Designing a Minibinder Against a Rhizobial Nodulation Protein

The target is a nodulation protein, or possibly one domain of it, from the Rhizobium/Agrobacterium group. Its binding site is a largely helical surface where charged side chains lie beside aromatic and aliphatic ones.

Target sequence: MSIVGRLISRFPHRELPIRRLLAQSAEFRAVCADYEEALAAMRHWQATNCDAKAKEYGAFASELEAEIVRMLDLSTEPKP

Starting binder, 85 residues: MSEREEARELIERAEELIARAAERGAPEIDRAAEEAREAVERARDGLEGDFNLENIIFRLARHVRKLELAIAGHDEEVEEARRAQ

Co-folded model of the target and the binder:
């Protein structure tokens, strides 16, 4: 599944700013990549019943999701 | 208050973690440490200039957290290997 498909599924009303930032911002792409990696790590540690590690990666993923939302919100209010 | 003070505190934390990464010498940590060094360099440049620090701070905090998790994961794997011996 592509990163753009996952983001649109997660934020269905933000398709245009998601596509715009993915095309235009290396930093947004890096944050999204780290987000996907954190979610994958969380699922890995959940599957091995290592709850402490899963919680740490879950918390990191939540922080990254908040950053993604912040970047999307800023992109909908561009400088004139 | 700061965004400048927050950036300085994050730089100090990042440098501490980079030093701890060097003590381990583990390849899986070295990439995260290098990314953190780049984030520190950008933050120092931002403090010297009159740049918007918000994005610099978020980037620095992200790499600090990545490096923290990499070190903790390495230390846990080393401890597990010691117990298995």

All structures here are computed rather than measured, as is every judgment that a swap strengthens, weakens or preserves binding.

The starting binder lays its third helix across the site, meeting the target's acidic E27, D34 and E56, basic K53 and R70, and hydrophobic V31, Y57, F60 and L64. Every swap below falls in this binder helix. Each mutant is made from and compared with the best design so far, called the current lead.

1. The first mutant is E54M/R62P. Binder E54 forms a salt bridge with target R70, while binder R62 pairs with target E27 and D34 and rests against V31 and L64. The swaps are predicted to weaken binding greatly, and no reliable bound arrangement emerges. Proline gives up arginine's charge and probably distorts the helix, although its effect cannot be separated from that of E54M.

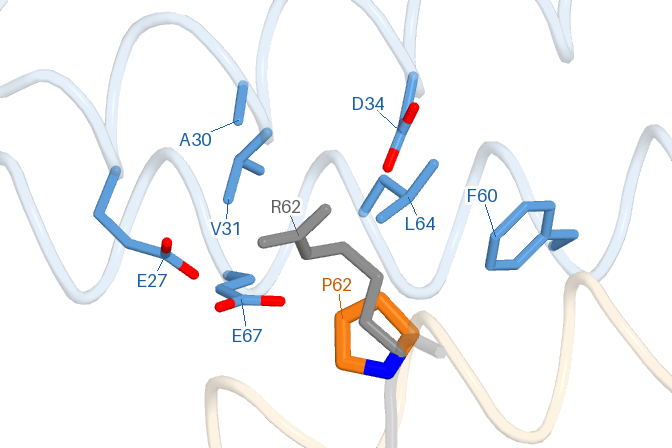
R62P near target E27, V31, D34 and L64, with the old side chain gray, the new one orange and target residues blue. In every panel, a dashed line is a polar contact in that particular model; the text follows the consensus of the predictions, so the two can differ.

2. E54P/L69K changes the same partner of target R70, along with a leucine that lies against target E56, Y57 and F60. The computed effect on binding is strongly unfavorable, and the binder's placement becomes uncertain. Either a proline in the helix or a charge on the aromatic patch could be responsible.

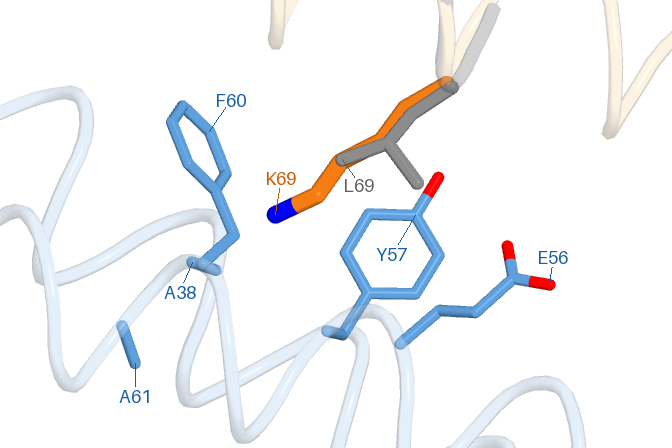
L69K beside target E56, Y57 and F60.

3. F58D replaces a ring that leans on target R70. For this mutant, predicted affinity declines sharply, with no dependable model of the complex. Aspartate might seem a natural partner for arginine, but target E67 is also close and may repel it.

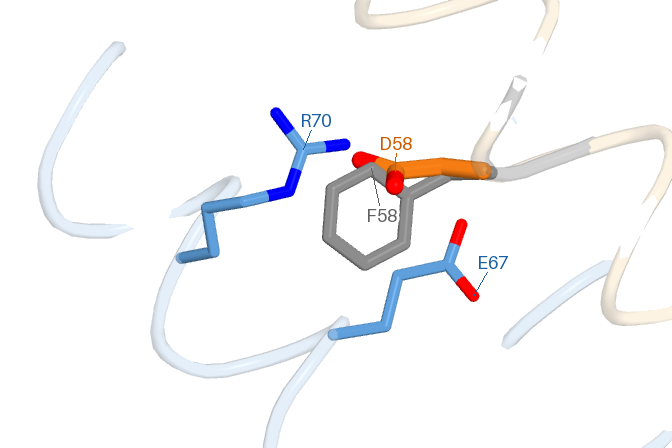
F58D with target E67 and R70.

4. R65N/G73Y alters an arginine resting on target F60 and a glycine that grazes target K53. After these swaps, the binder is expected to lose much of its affinity, and it has no convincing docked position. Asparagine may be too short to cover F60, or tyrosine too large for the space beside the glycine.

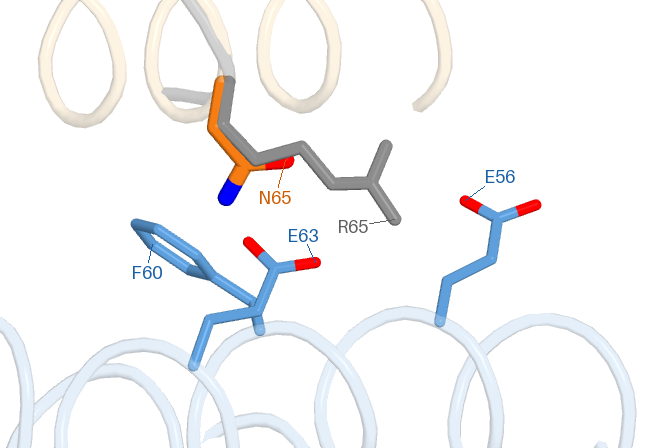
R65N near target E56, F60 and E63.

5. L69Y changes only the leucine that contacts target E56, Y57 and F60. The prediction is much weaker binding, without a well-defined complex. The target's aromatic patch seems to fit a compact aliphatic group better than a bulky ring with a hydroxyl.

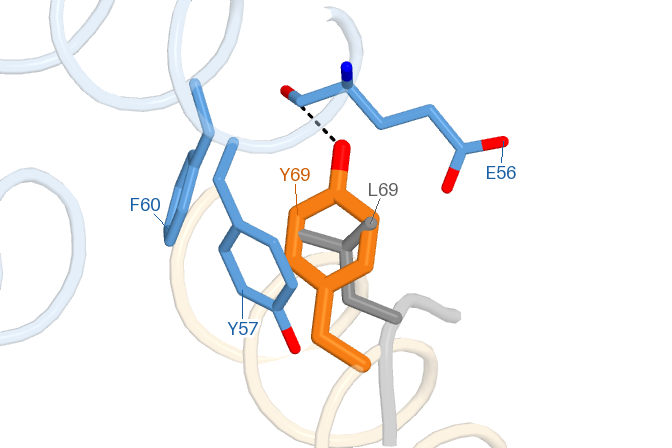
L69Y with target E56, Y57 and F60.

6. K66Q replaces a lysine that lies along target D34 and F60 and forms a salt bridge with D34. Its modelled effect is highly unfavorable, leaving the binding geometry unresolved. Glutamine keeps much of the length but none of the charge, which suggests that the ion pair matters.

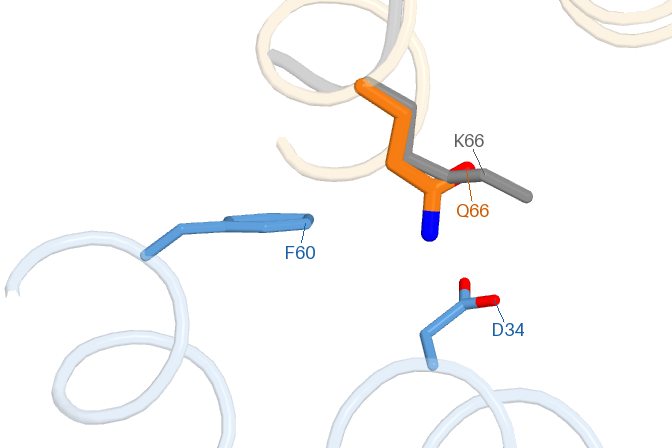
K66Q beside target D34 and F60.

7. E76D shortens a side chain that only brushes target C50 and K53. Predicted affinity holds roughly steady, and the swap is not kept. The aspartate settles against target K53 and forms a salt bridge, whose benefit may be offset by the cost of stripping water from both charges.

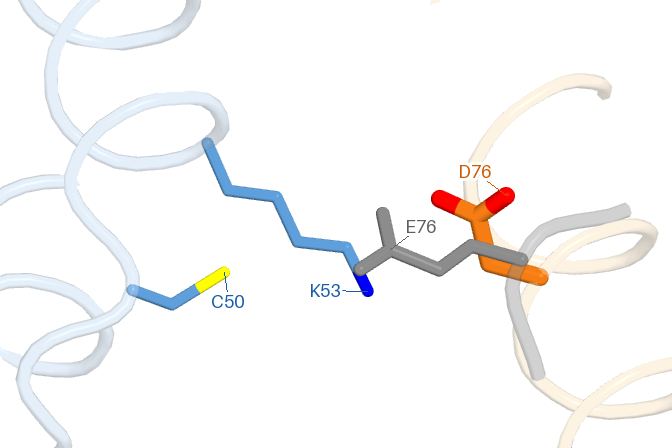
E76D near target C50 and K53.

8. F58S puts a small polar group in place of the ring touching target R70. The binder is expected to show a loss in affinity relative to the current lead. Serine makes a hydrogen bond to target E67, but this apparently does not repay the lost packing.

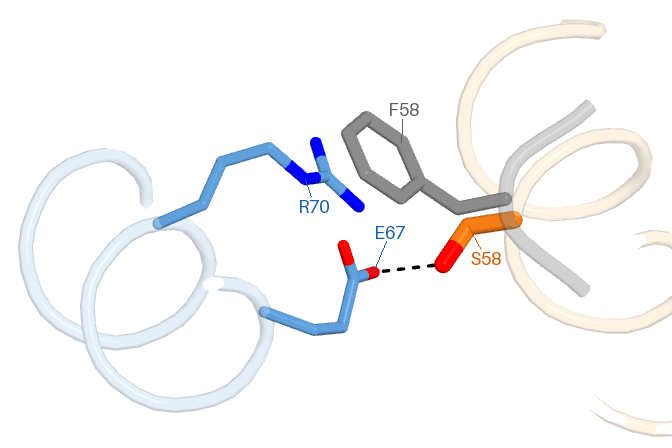
F58S with target E67 and R70.

9. E54K/K66I reverses the charge facing target R70 and replaces the lysine contacting target D34 and F60. Together the swaps are predicted to weaken binding severely, and no trustworthy complex results. Repulsion from R70 and loss of the D34 ion pair are both plausible causes, the latter consistent with K66Q.

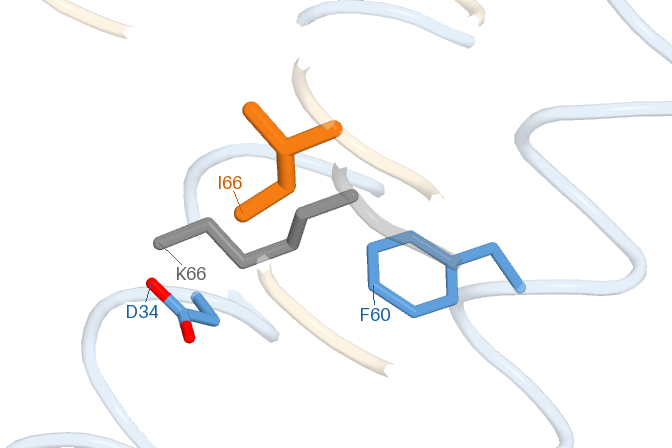
K66I beside target D34 and F60.

10. R62M/K66H changes both binder residues that pair with target D34, one of which also pairs with target E27. The calculated effect is very unfavorable, and the binder cannot be placed with confidence. Methionine is neutral and histidine mostly so, which probably leaves the acidic patch short of positive partners.

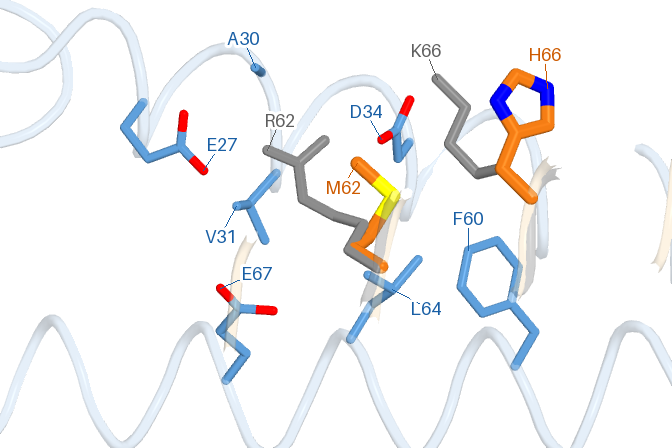
R62M/K66H among target E27, V31, D34, F60 and L64.

11. F58R exchanges the ring lying on target R70 for a long, basic side chain. Predicted affinity improves, and this mutant replaces the starting design as the current lead. The arginine preserves contact with R70 and adds a salt bridge to target E67, evidently enough to outweigh the proximity of two positive charges. A preference for reach and for charge complementary to E67 would also explain the results with serine and aspartate.

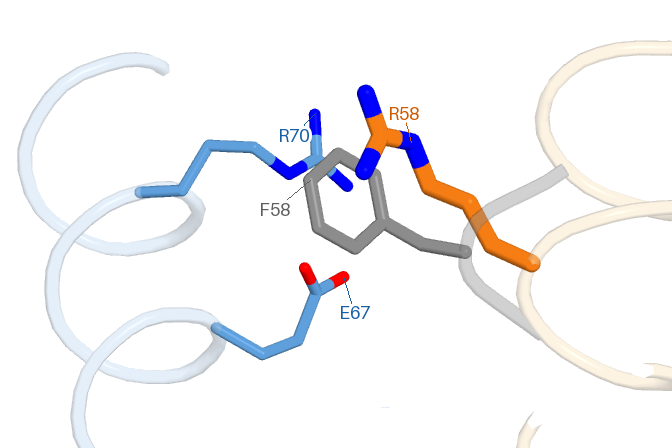
F58R with target E67 and R70.

12. K66E reverses the charge of the lysine that meets target D34 and F60. A large loss in affinity is expected, and the bound orientation is uncertain. Placing one carboxylate opposite another likely turns attraction into repulsion.

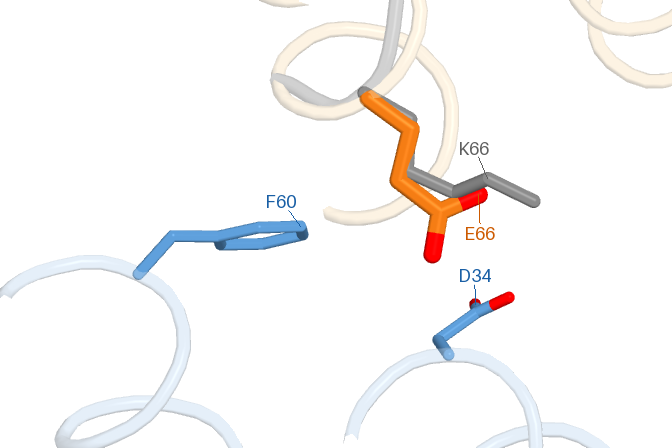
K66E beside target D34 and F60.

13. R62H alters only the arginine that bridges target E27 and D34 and touches V31 and L64. The swap is predicted to weaken binding drastically, with no credible docking. Histidine probably lacks both the length and the steady positive charge to engage the two acids.

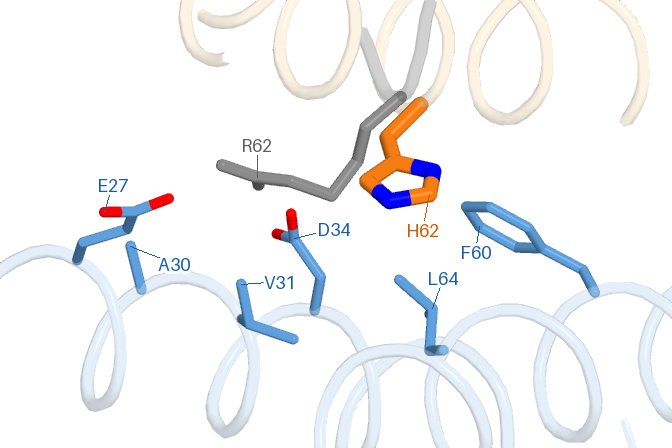
R62H near target E27, V31, D34 and L64.

14. R65K substitutes one basic residue for another against target F60. The predicted effect is strongly favorable, so the current lead now carries F58R/R65K. Lysine rests on F60 just as arginine did, and the contacts do not explain the gain.

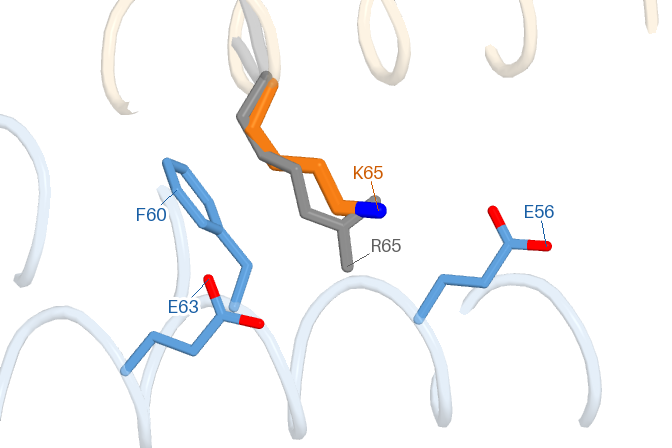
R65K near target E56, F60 and E63.

15. A72S/E80R changes residues that, in the current lead, make only glancing contact with target K53 and W45, respectively. Computed affinity rises, and both swaps join the current lead. Binder S72 hydrogen-bonds to target K53, and binder R80 to both the side chain and backbone of target T48. The binder's unchanged E77 also gains a hydrogen bond to target H44. These bonds may secure this end of the helix, but neither swap can be credited alone.

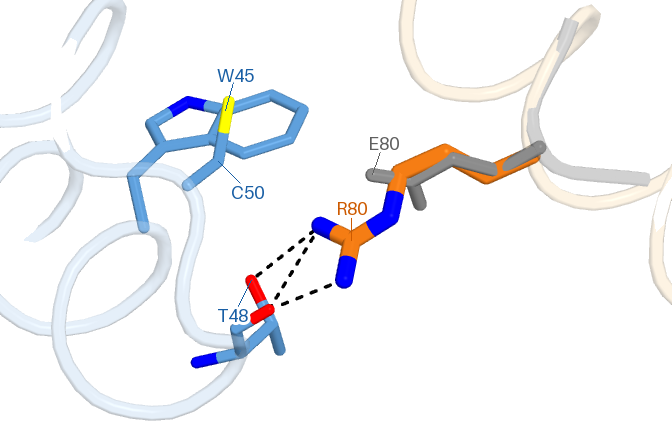
E80R with target W45, T48 and C50.

16. G73A adds a methyl group where the binder just skims target W45 and K53. The binder is expected to show about the same affinity as the current lead, which keeps its glycine. Alanine nestles against target W45 and Y57, while binder E76 gains contact with target K53, and binder R80 with target W45. There appears to be room for a methyl, but little reward for filling it.

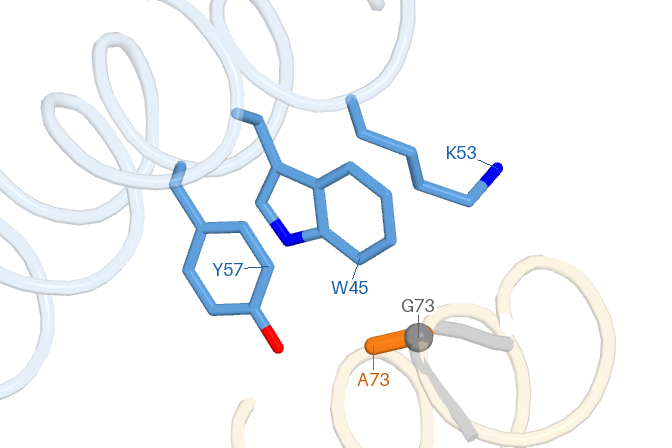
G73A among target W45, K53 and Y57.

17. N55G/E76K replaces an asparagine now only lightly touching target R70 and a glutamate now lying against target W45 and C50. The pair is predicted to weaken binding substantially and is discarded. Binder G55 has no persistent target contact, K76 meets target W45 and K53, and binder R80 gains contact with target C50. Glycine may loosen the helix, or the new lysine may be repelled by K53.

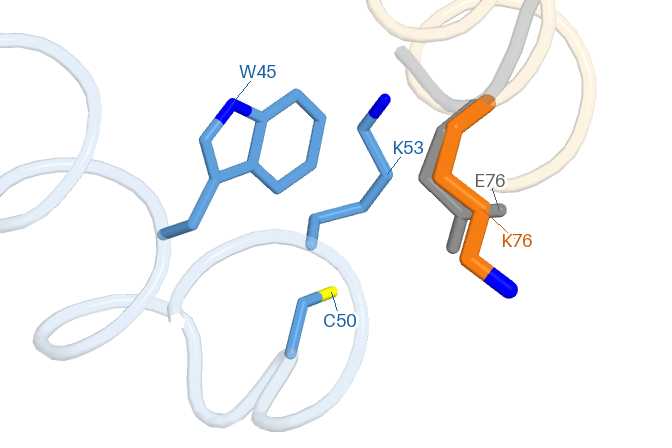
E76K near target W45, C50 and K53.

The best design overall is mutant 15, which carries F58R/R65K/A72S/E80R. It is predicted to bind far better than the starting design, and its interface is modelled with confidence.

Final sequence: MSEREEARELIERAEELIARAAERGAPEIDRAAEEAREAVERARDGLEGDFNLENIIRRLARHVKKLELAISGHDEEVERARRAQ

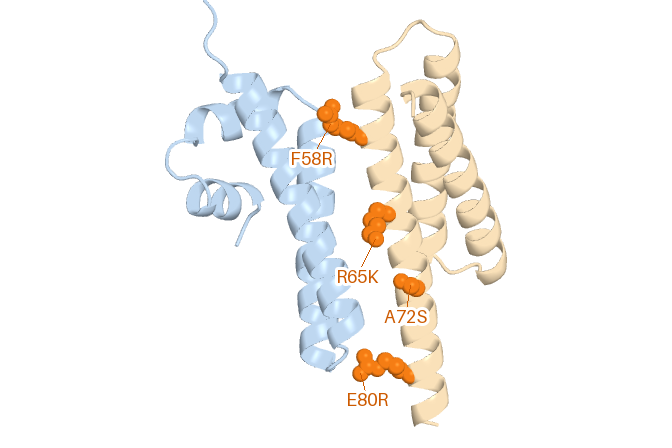
The final complex, with the target pale blue, the binder pale orange and side chains that differ from the start shown as orange spheres.

The predictions favor a helix that offers long, positive side chains to the target's acidic patch. Binder R62 and K66 pair with target D34, and binder R59 and R62 with target E27. Over the neighboring aromatic surface, the preferred binder residues are lysine at 65, against target F60, and leucine at 69, against target Y57 and F60. Arginine is the best residue tried at binder position 58, where it rests on target R70, although its salt bridge to target E67 is absent from the final model. Farther along, binder S72 and R80 are favored as a pair, hydrogen-bonding to target K53 and T48, while binder E76 and E77 cover target W45.

The same predictions argue against removing the positive charge at binder position 62 or 66, placing tyrosine at 69, or using a short polar or acidic residue at 58. New prolines or glycines in the helix also look risky, though each appears only alongside another swap. Added contacts alone do not assure higher predicted affinity.